# A minibinder against the Rieske iron-sulfur subunit

The target is the Rieske iron-sulfur subunit of the cytochrome bc1 complex from Actinomycetes.

Target sequence: MHATRRQALVGTGITLAATAVAGCTTYGDGPAKSDPSDSAGPAPGGGEVIAEVADVPVGSGVIVGDTVVTQPTAGVFKGFSSKCTHKGCTVNEIADGTIHCPCHGSEFNLDGTVAKGPATRPLDAKSVEVEGDSIVLQ

Starting binder: SPEFKQISKLWDLVELIGNPEATEFLADLIDEVQENLSPKDRAKVYEKIRKRLAILAEKYRGKTDPKAMKAFKKELSAIVDKLVKEAKAAN

A model of the two together, with the target as the first chain:
Amino acid sequence: MHATRRQALVGTGITLAATAVAGCTTYGDGPAKSDPSDSAGPAPGGGEVIAEVADVPVGSGVIVGDTVVTQPTAGVFKGFSSKCTHKGCTVNEIADGTIHCPCHGSEFNLDGTVAKGPATRPLDAKSVEVEGDSIVLQ
Amino acid sequence: SPEFKQISKLWDLVELIGNPEATEFLADLIDEVQENLSPKDRAKVYEKIRKRLAILAEKYRGKTDPKAMKAFKKELSAIVDKLVKEAKAAN
């Protein structure tokens, strides 16, 4: 249970504000509205926009909330739970080509497989899709 | 991060033993260090553990029987307990 459920649920109403999507300005005339990814209307998928394509480095990734998004090679995006499979700590860093768990030093490759223990199982996969300039968690 | 790198080196050493039980025991001891010491004090303790673990990992390399594992755990636990106690007393 959790304060974070309220943070995630705030993402329900006007949550779009937490990502590049948001009900920010849908009718700001002219240049006041400068987000090129808006106005396409809500993507279908029932998914939440979690990142912009431009913000995910090739050969690396980003950690957003409880999701890791990686781009192992240009144009290929993968999603994972941030929950380390050793003892459930949240991974907190992507550096030197691997995803790092701070608790006991596990590392995961950008495809979610174990690069270095003590974890022995891959990160749980999460389905992500590119929609326009955005990455959507399915 | 510097702490992540120090912990990573400990894992490299304990894996030389070849027993998952040793790996999990190191994880428990790392938790104990983190619970008892501030981040400032941990760096010196991790380095001292690394030096002693290098010796122990070689001593127990490939020895996965329960008797050897009990001895390894006893030796490593004694080292870590002493180092944590000394670090607390120095502050």

Every structure and binding effect described here is computed, not measured.

## Helices 1 and 2 at target H104

Round 1 puts I7V+E15D+A27E into the binder, which greatly weakens predicted binding. In the starting design, our first template, I7 and A27 both rest against target H104, while E15 has no steady partner. The variant cannot be placed reliably on the target. Trimming I7 or crowding position 27 could each disturb that packing.

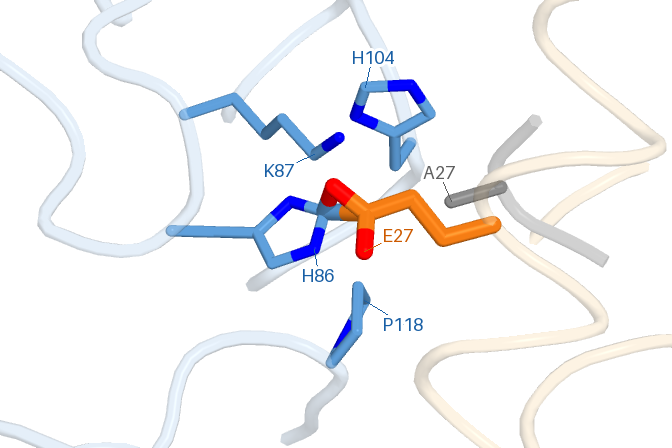
A27E near target H86, K87 and H104, with the old side chain gray, the new one orange and target residues blue. These views use one predicted model apiece and draw its polar contacts as dashes; only those that persist from model to model count as bonds in the text.

In round 2, with W11D+A27H+D31N, predicted binding drops sharply. Binder W11 lies against target H104 and P118 and hydrogen-bonds to the H104 backbone, while binder D31 both hydrogen-bonds to and packs against H104. All three swaps alter that histidine's surroundings, so none can be singled out for the uncertain docking that results.

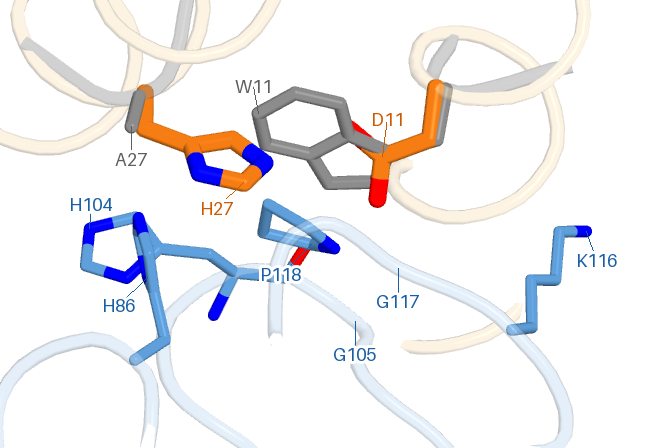
W11D and A27H, laid onto the template's pose, near target H104 and P118.

## Binder F4 and the acids of helix 2

Round 3 is F4Y+D28E, and the computed verdict is a badly impaired binder. Binder F4 sits on target H100, C101, G105 and E107, and binder D28 forms a salt bridge with target K87. Both swaps look conservative, adding only a hydroxyl and a methylene, yet no dependable complex emerges.

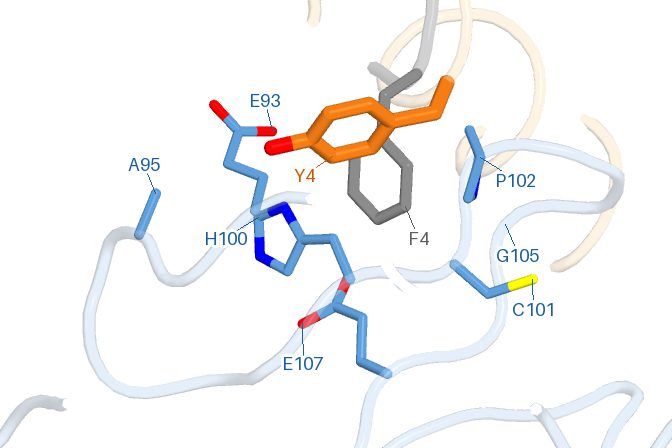
F4Y, laid onto the template's pose, near target H100, C101, G105 and E107.

As a variant of the template, round 4's D28L is predicted to bind far more weakly. Leucine cannot pair with target K87, and the binding mode becomes uncertain. With only one swap involved, this suggests the salt bridge matters.

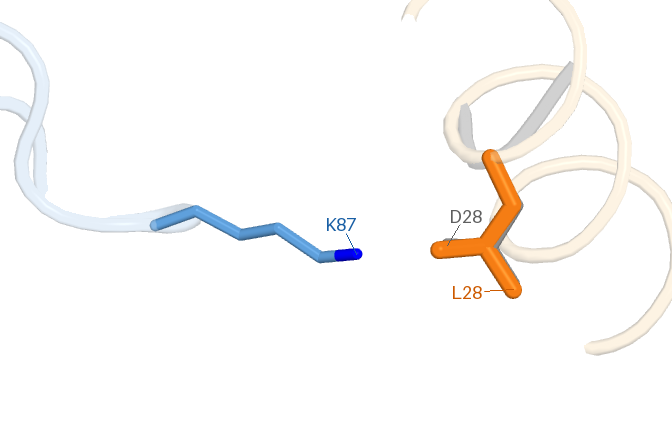
D28L, laid onto the template's pose, beside target K87.

Round 5's D31K also weakens modelled binding severely, leaving no trustworthy pose. A short hydrogen-bond acceptor at target H104 becomes a long, positive donor. Lysine probably suits that histidine poorly, and target K87 nearby may repel it.

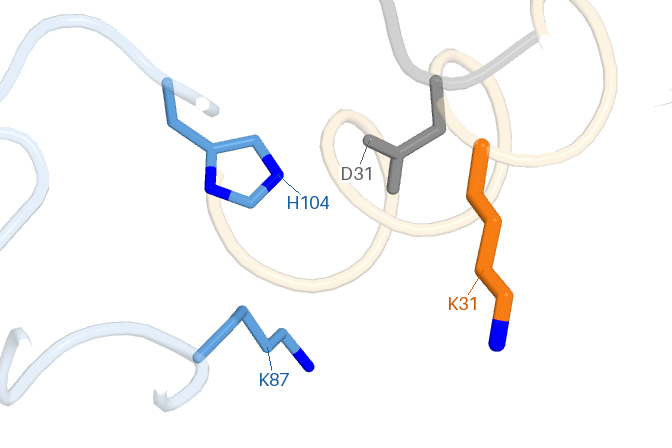
D31K with target K87 and H104.

With F4Y alone, in round 6, predicted binding goes down and the pose is again uncertain. The target patch around C101 and G105 may have no comfortable place for a hydroxyl. The loss is smaller than in round 3, hinting that D28E carried its own cost there despite keeping the charge.

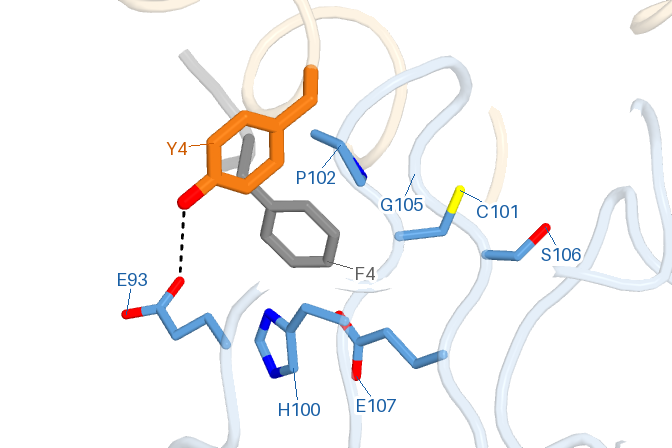
F4Y beside target H100, C101, G105 and E107.

For round 7, F4M+E24P, the prediction is a much poorer binder with no settled placement. Methionine gives up the flat ring of F4. Proline removes an acid that hydrogen-bonds to target H86 and pairs with target K87, and it may also strain helix 2.

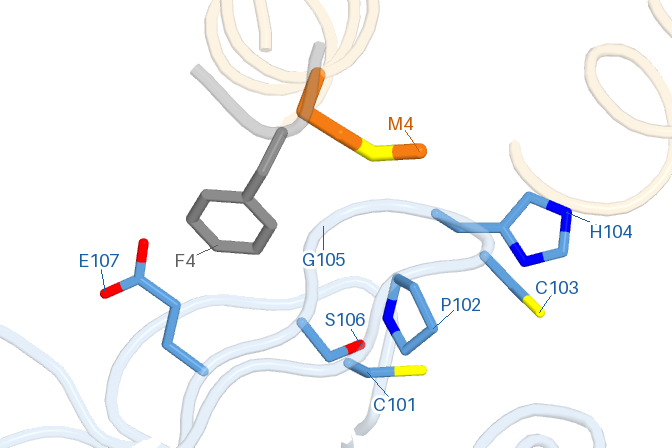
F4M near target C101, G105 and E107.

Round 8's F4S+A27L is expected to bind far less well than the template, and it does not dock convincingly. Serine would leave most of the F4 patch uncovered, while leucine adds bulk where alanine already reaches target H104. Either could be responsible.

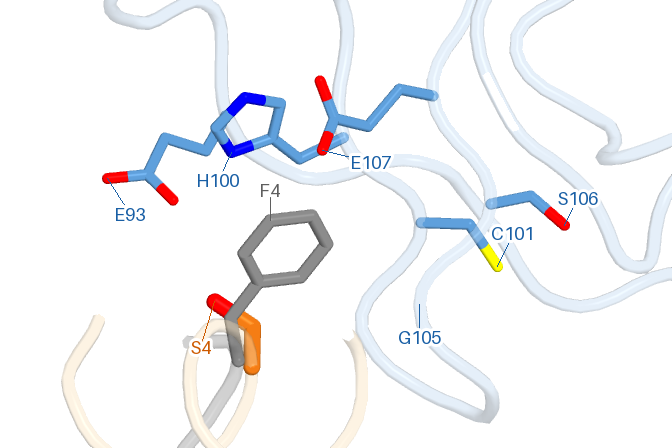
F4S, laid onto the template's pose, near target H100, C101, G105 and E107.

In round 9, E15L+D31Y greatly weakens computed binding, and the binder's position is left in doubt. Since E15 has no lasting target contact, I suspect the large ring replacing the aspartate at target H104. That would agree with round 5, though this pair does not isolate it.

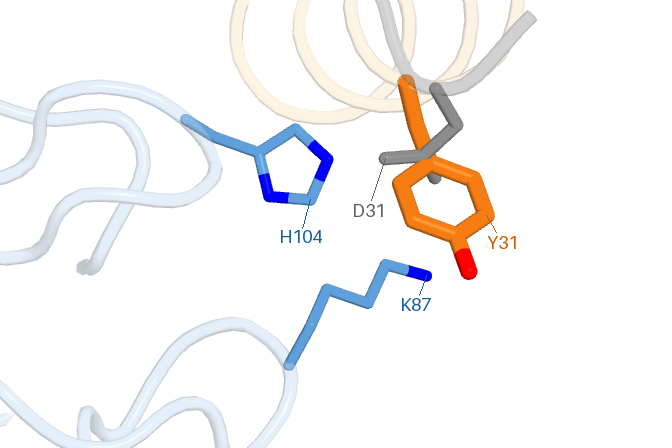
D31Y with target K87 and H104.

## The contacts at target K116 and C103

With S8P+D31A, round 10, predicted binding falls steeply and no reliable pose remains. Binder S8 hydrogen-bonds to target K116 through both side chain and backbone. Proline lacks the hydroxyl and tends to distort a helix, and alanine at 31 cannot replace the side-chain bond to target H104.

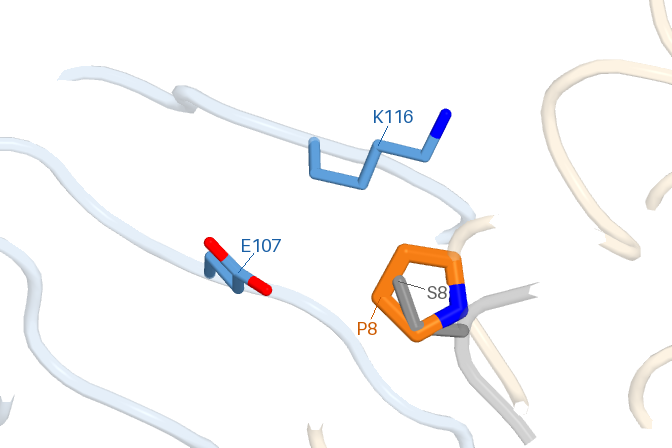
S8P near target E107 and K116.

Round 11 is P2M+Q34R, and the computed verdict is an improved binder, which becomes the template. Binder Q34 only grazed target P102 and C103, whereas R34 packs against C103 and hydrogen-bonds to its backbone. Arginine's reach and its donor groups suit an exposed loop carbonyl. Binder W11 also shifts from target H104 to G117. Position 2 makes no steady contact before or after, so R34 is the likelier cause, although it is never tried alone.

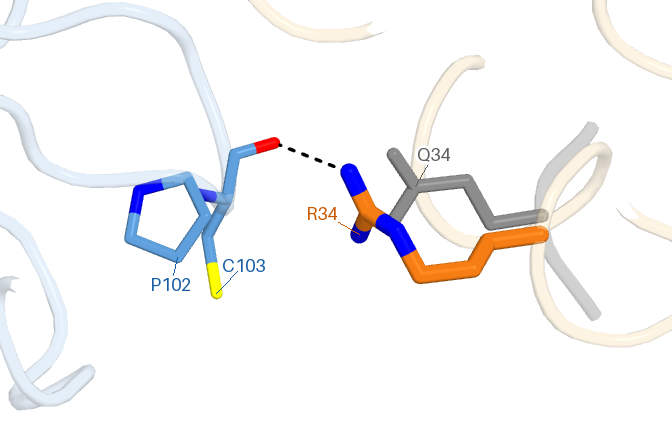
Q34R with target P102 and C103.

Round 12's I7L+D12N+R34D is predicted to bind far more weakly than this new template, with no clear binding mode. Leucine reshapes the contact with target H104, and asparagine removes the charge that binder D12 pairs with target K116. Aspartate at 34 is short and cannot donate to a backbone carbonyl.

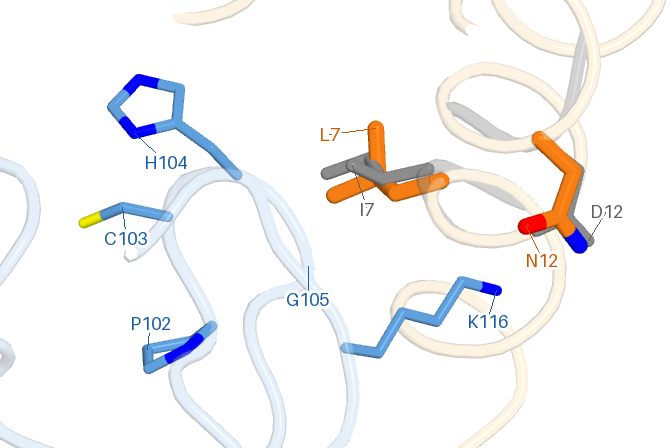
I7L and D12N, laid onto the template's pose, near target H104 and K116.

In round 13, S8A+R34P sharply weakens modelled binding, and the docking is unreliable. Alanine is friendly to helices but has no hydroxyl for target K116. Proline cannot reach target C103 as arginine does, and may kink helix 2.

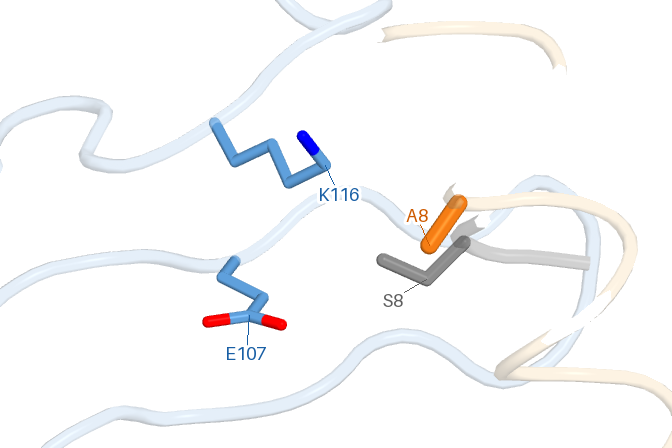
S8A near target E107 and K116.

## Along helix 2 and out to the loops

With A27N+I30F+R34N, in round 14, predicted binding plunges and the complex is poorly defined. Binder A27 and I30 both lie against target H104, so enlarging them may crowd it. Asparagine at 34 can donate a hydrogen bond but is probably too short to reach target C103.

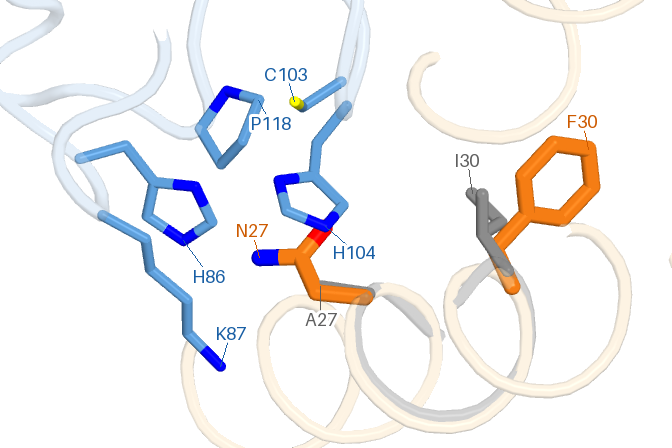
A27N and I30F, laid onto the template's pose, near target H86, C103 and H104.

For round 15, S1K+A27N+D28Y, the prediction is a heavily impaired binder without a credible pose. Binder S1 bonds to target E93 through its backbone, which lysine could in principle keep. The more obvious suspects are the extra bulk at 27 and, as in round 4, the missing acid opposite target K87.

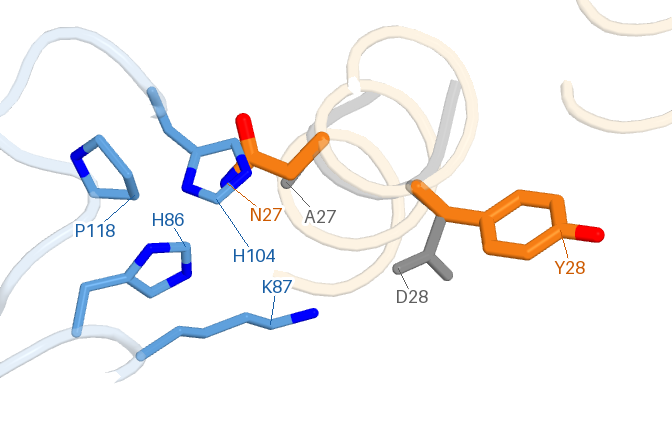
A27N and D28Y, laid onto the template's pose, near target K87 and H104.

Round 16's T64V+D65G+K82E is predicted to bind more strongly than the template, and all three swaps carry forward. Positions 64 and 65 are in a binder loop and 82 is in helix 4, and none holds a steady target contact before or after. Binder W11 returns from target G117 to H104, and binder E24 stops packing on target H86. These contacts do not explain the gain.

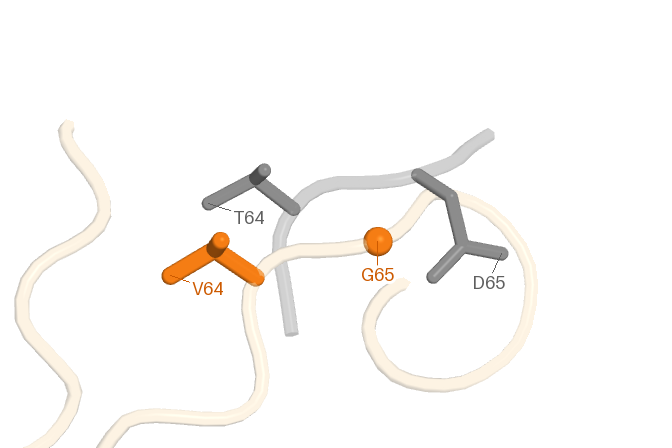
T64V and D65G, with no target residue close enough to draw.

## The target-facing side of helix 1

In round 17, F4V+S8E+R34M greatly weakens predicted binding and leaves the pose unresolved. Valine offers less surface than F4, and glutamate, though it could pair with target K116, is much longer than S8. Methionine cannot make the hydrogen bonds that R34 by now forms with the backbone of target P102 and C103.

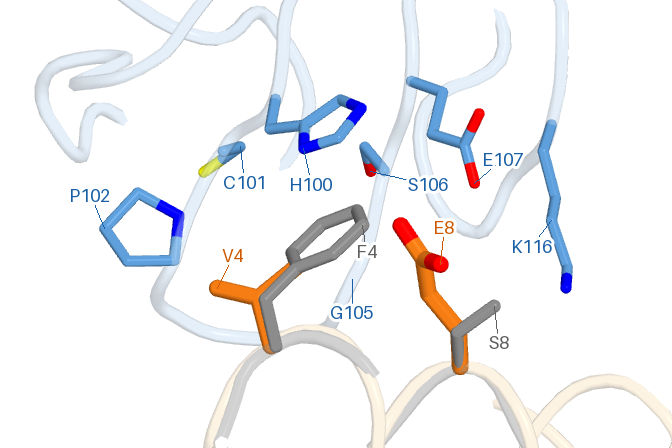
F4V and S8E, laid onto the template's pose, near target C101, G105 and K116.

With W11M, in round 18, predicted binding rises sharply, and the swap is kept. Methionine still packs against target H104 and P118 but gives up tryptophan's hydrogen bond to the H104 backbone. Meanwhile, the backbone of binder A27 gains a hydrogen bond to H104, and binder E24 packs on target H86 again. I infer that a slimmer, flexible side chain lets helix 2 seat better. Smaller size alone may not suffice, since the round 2 variant with aspartate here fared badly, albeit with other swaps.

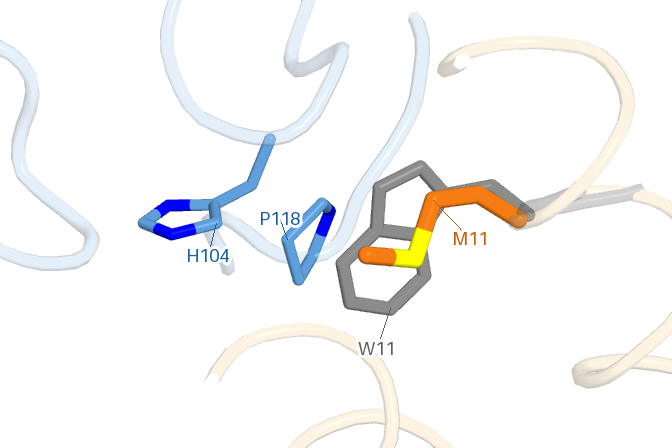
W11M with target H104 and P118, the old binder laid onto the new pose.

## What the target wants

The best design carries P2M+W11M+Q34R+T64V+D65G+K82E. It has a confidently modelled interface and is predicted to bind far better than the start.

Final binder: SMEFKQISKLMDLVELIGNPEATEFLADLIDEVRENLSPKDRAKVYEKIRKRLAILAEKYRGKVGPKAMKAFKKELSAIVDELVKEAKAAN

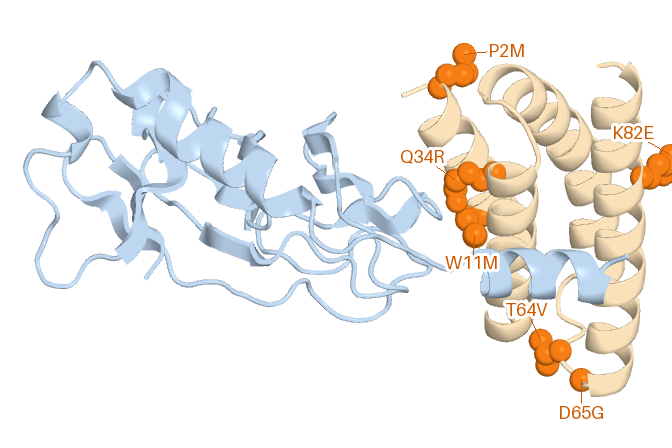
The final complex, with the target pale blue, the binder pale orange and side chains that differ from the start as orange spheres.

The predictions favor a binder that surrounds target H104 with helices 1 and 2, using I7, M11, A27 and D31. Single swaps give the firmest guidance. They favor methionine over tryptophan at 11, phenylalanine over tyrosine on the target's H100, C101, G105 and E107 patch, and aspartate both at 28, facing target K87, and at 31, facing target H104.

The remaining preferences rest on combined swaps and are less certain. They point to a small alanine at 27, isoleucine at 7 and 30, and a long hydrogen-bond donor, arginine, at 34 for the backbone of target P102 and C103. They also favor keeping binder S8 and D12 against target K116, and binder E24 against target H86.

On these predictions, the things to avoid are added bulk beside target H104, loss or reversal of the acids facing the target's lysines and histidines, and proline in the two contact helices.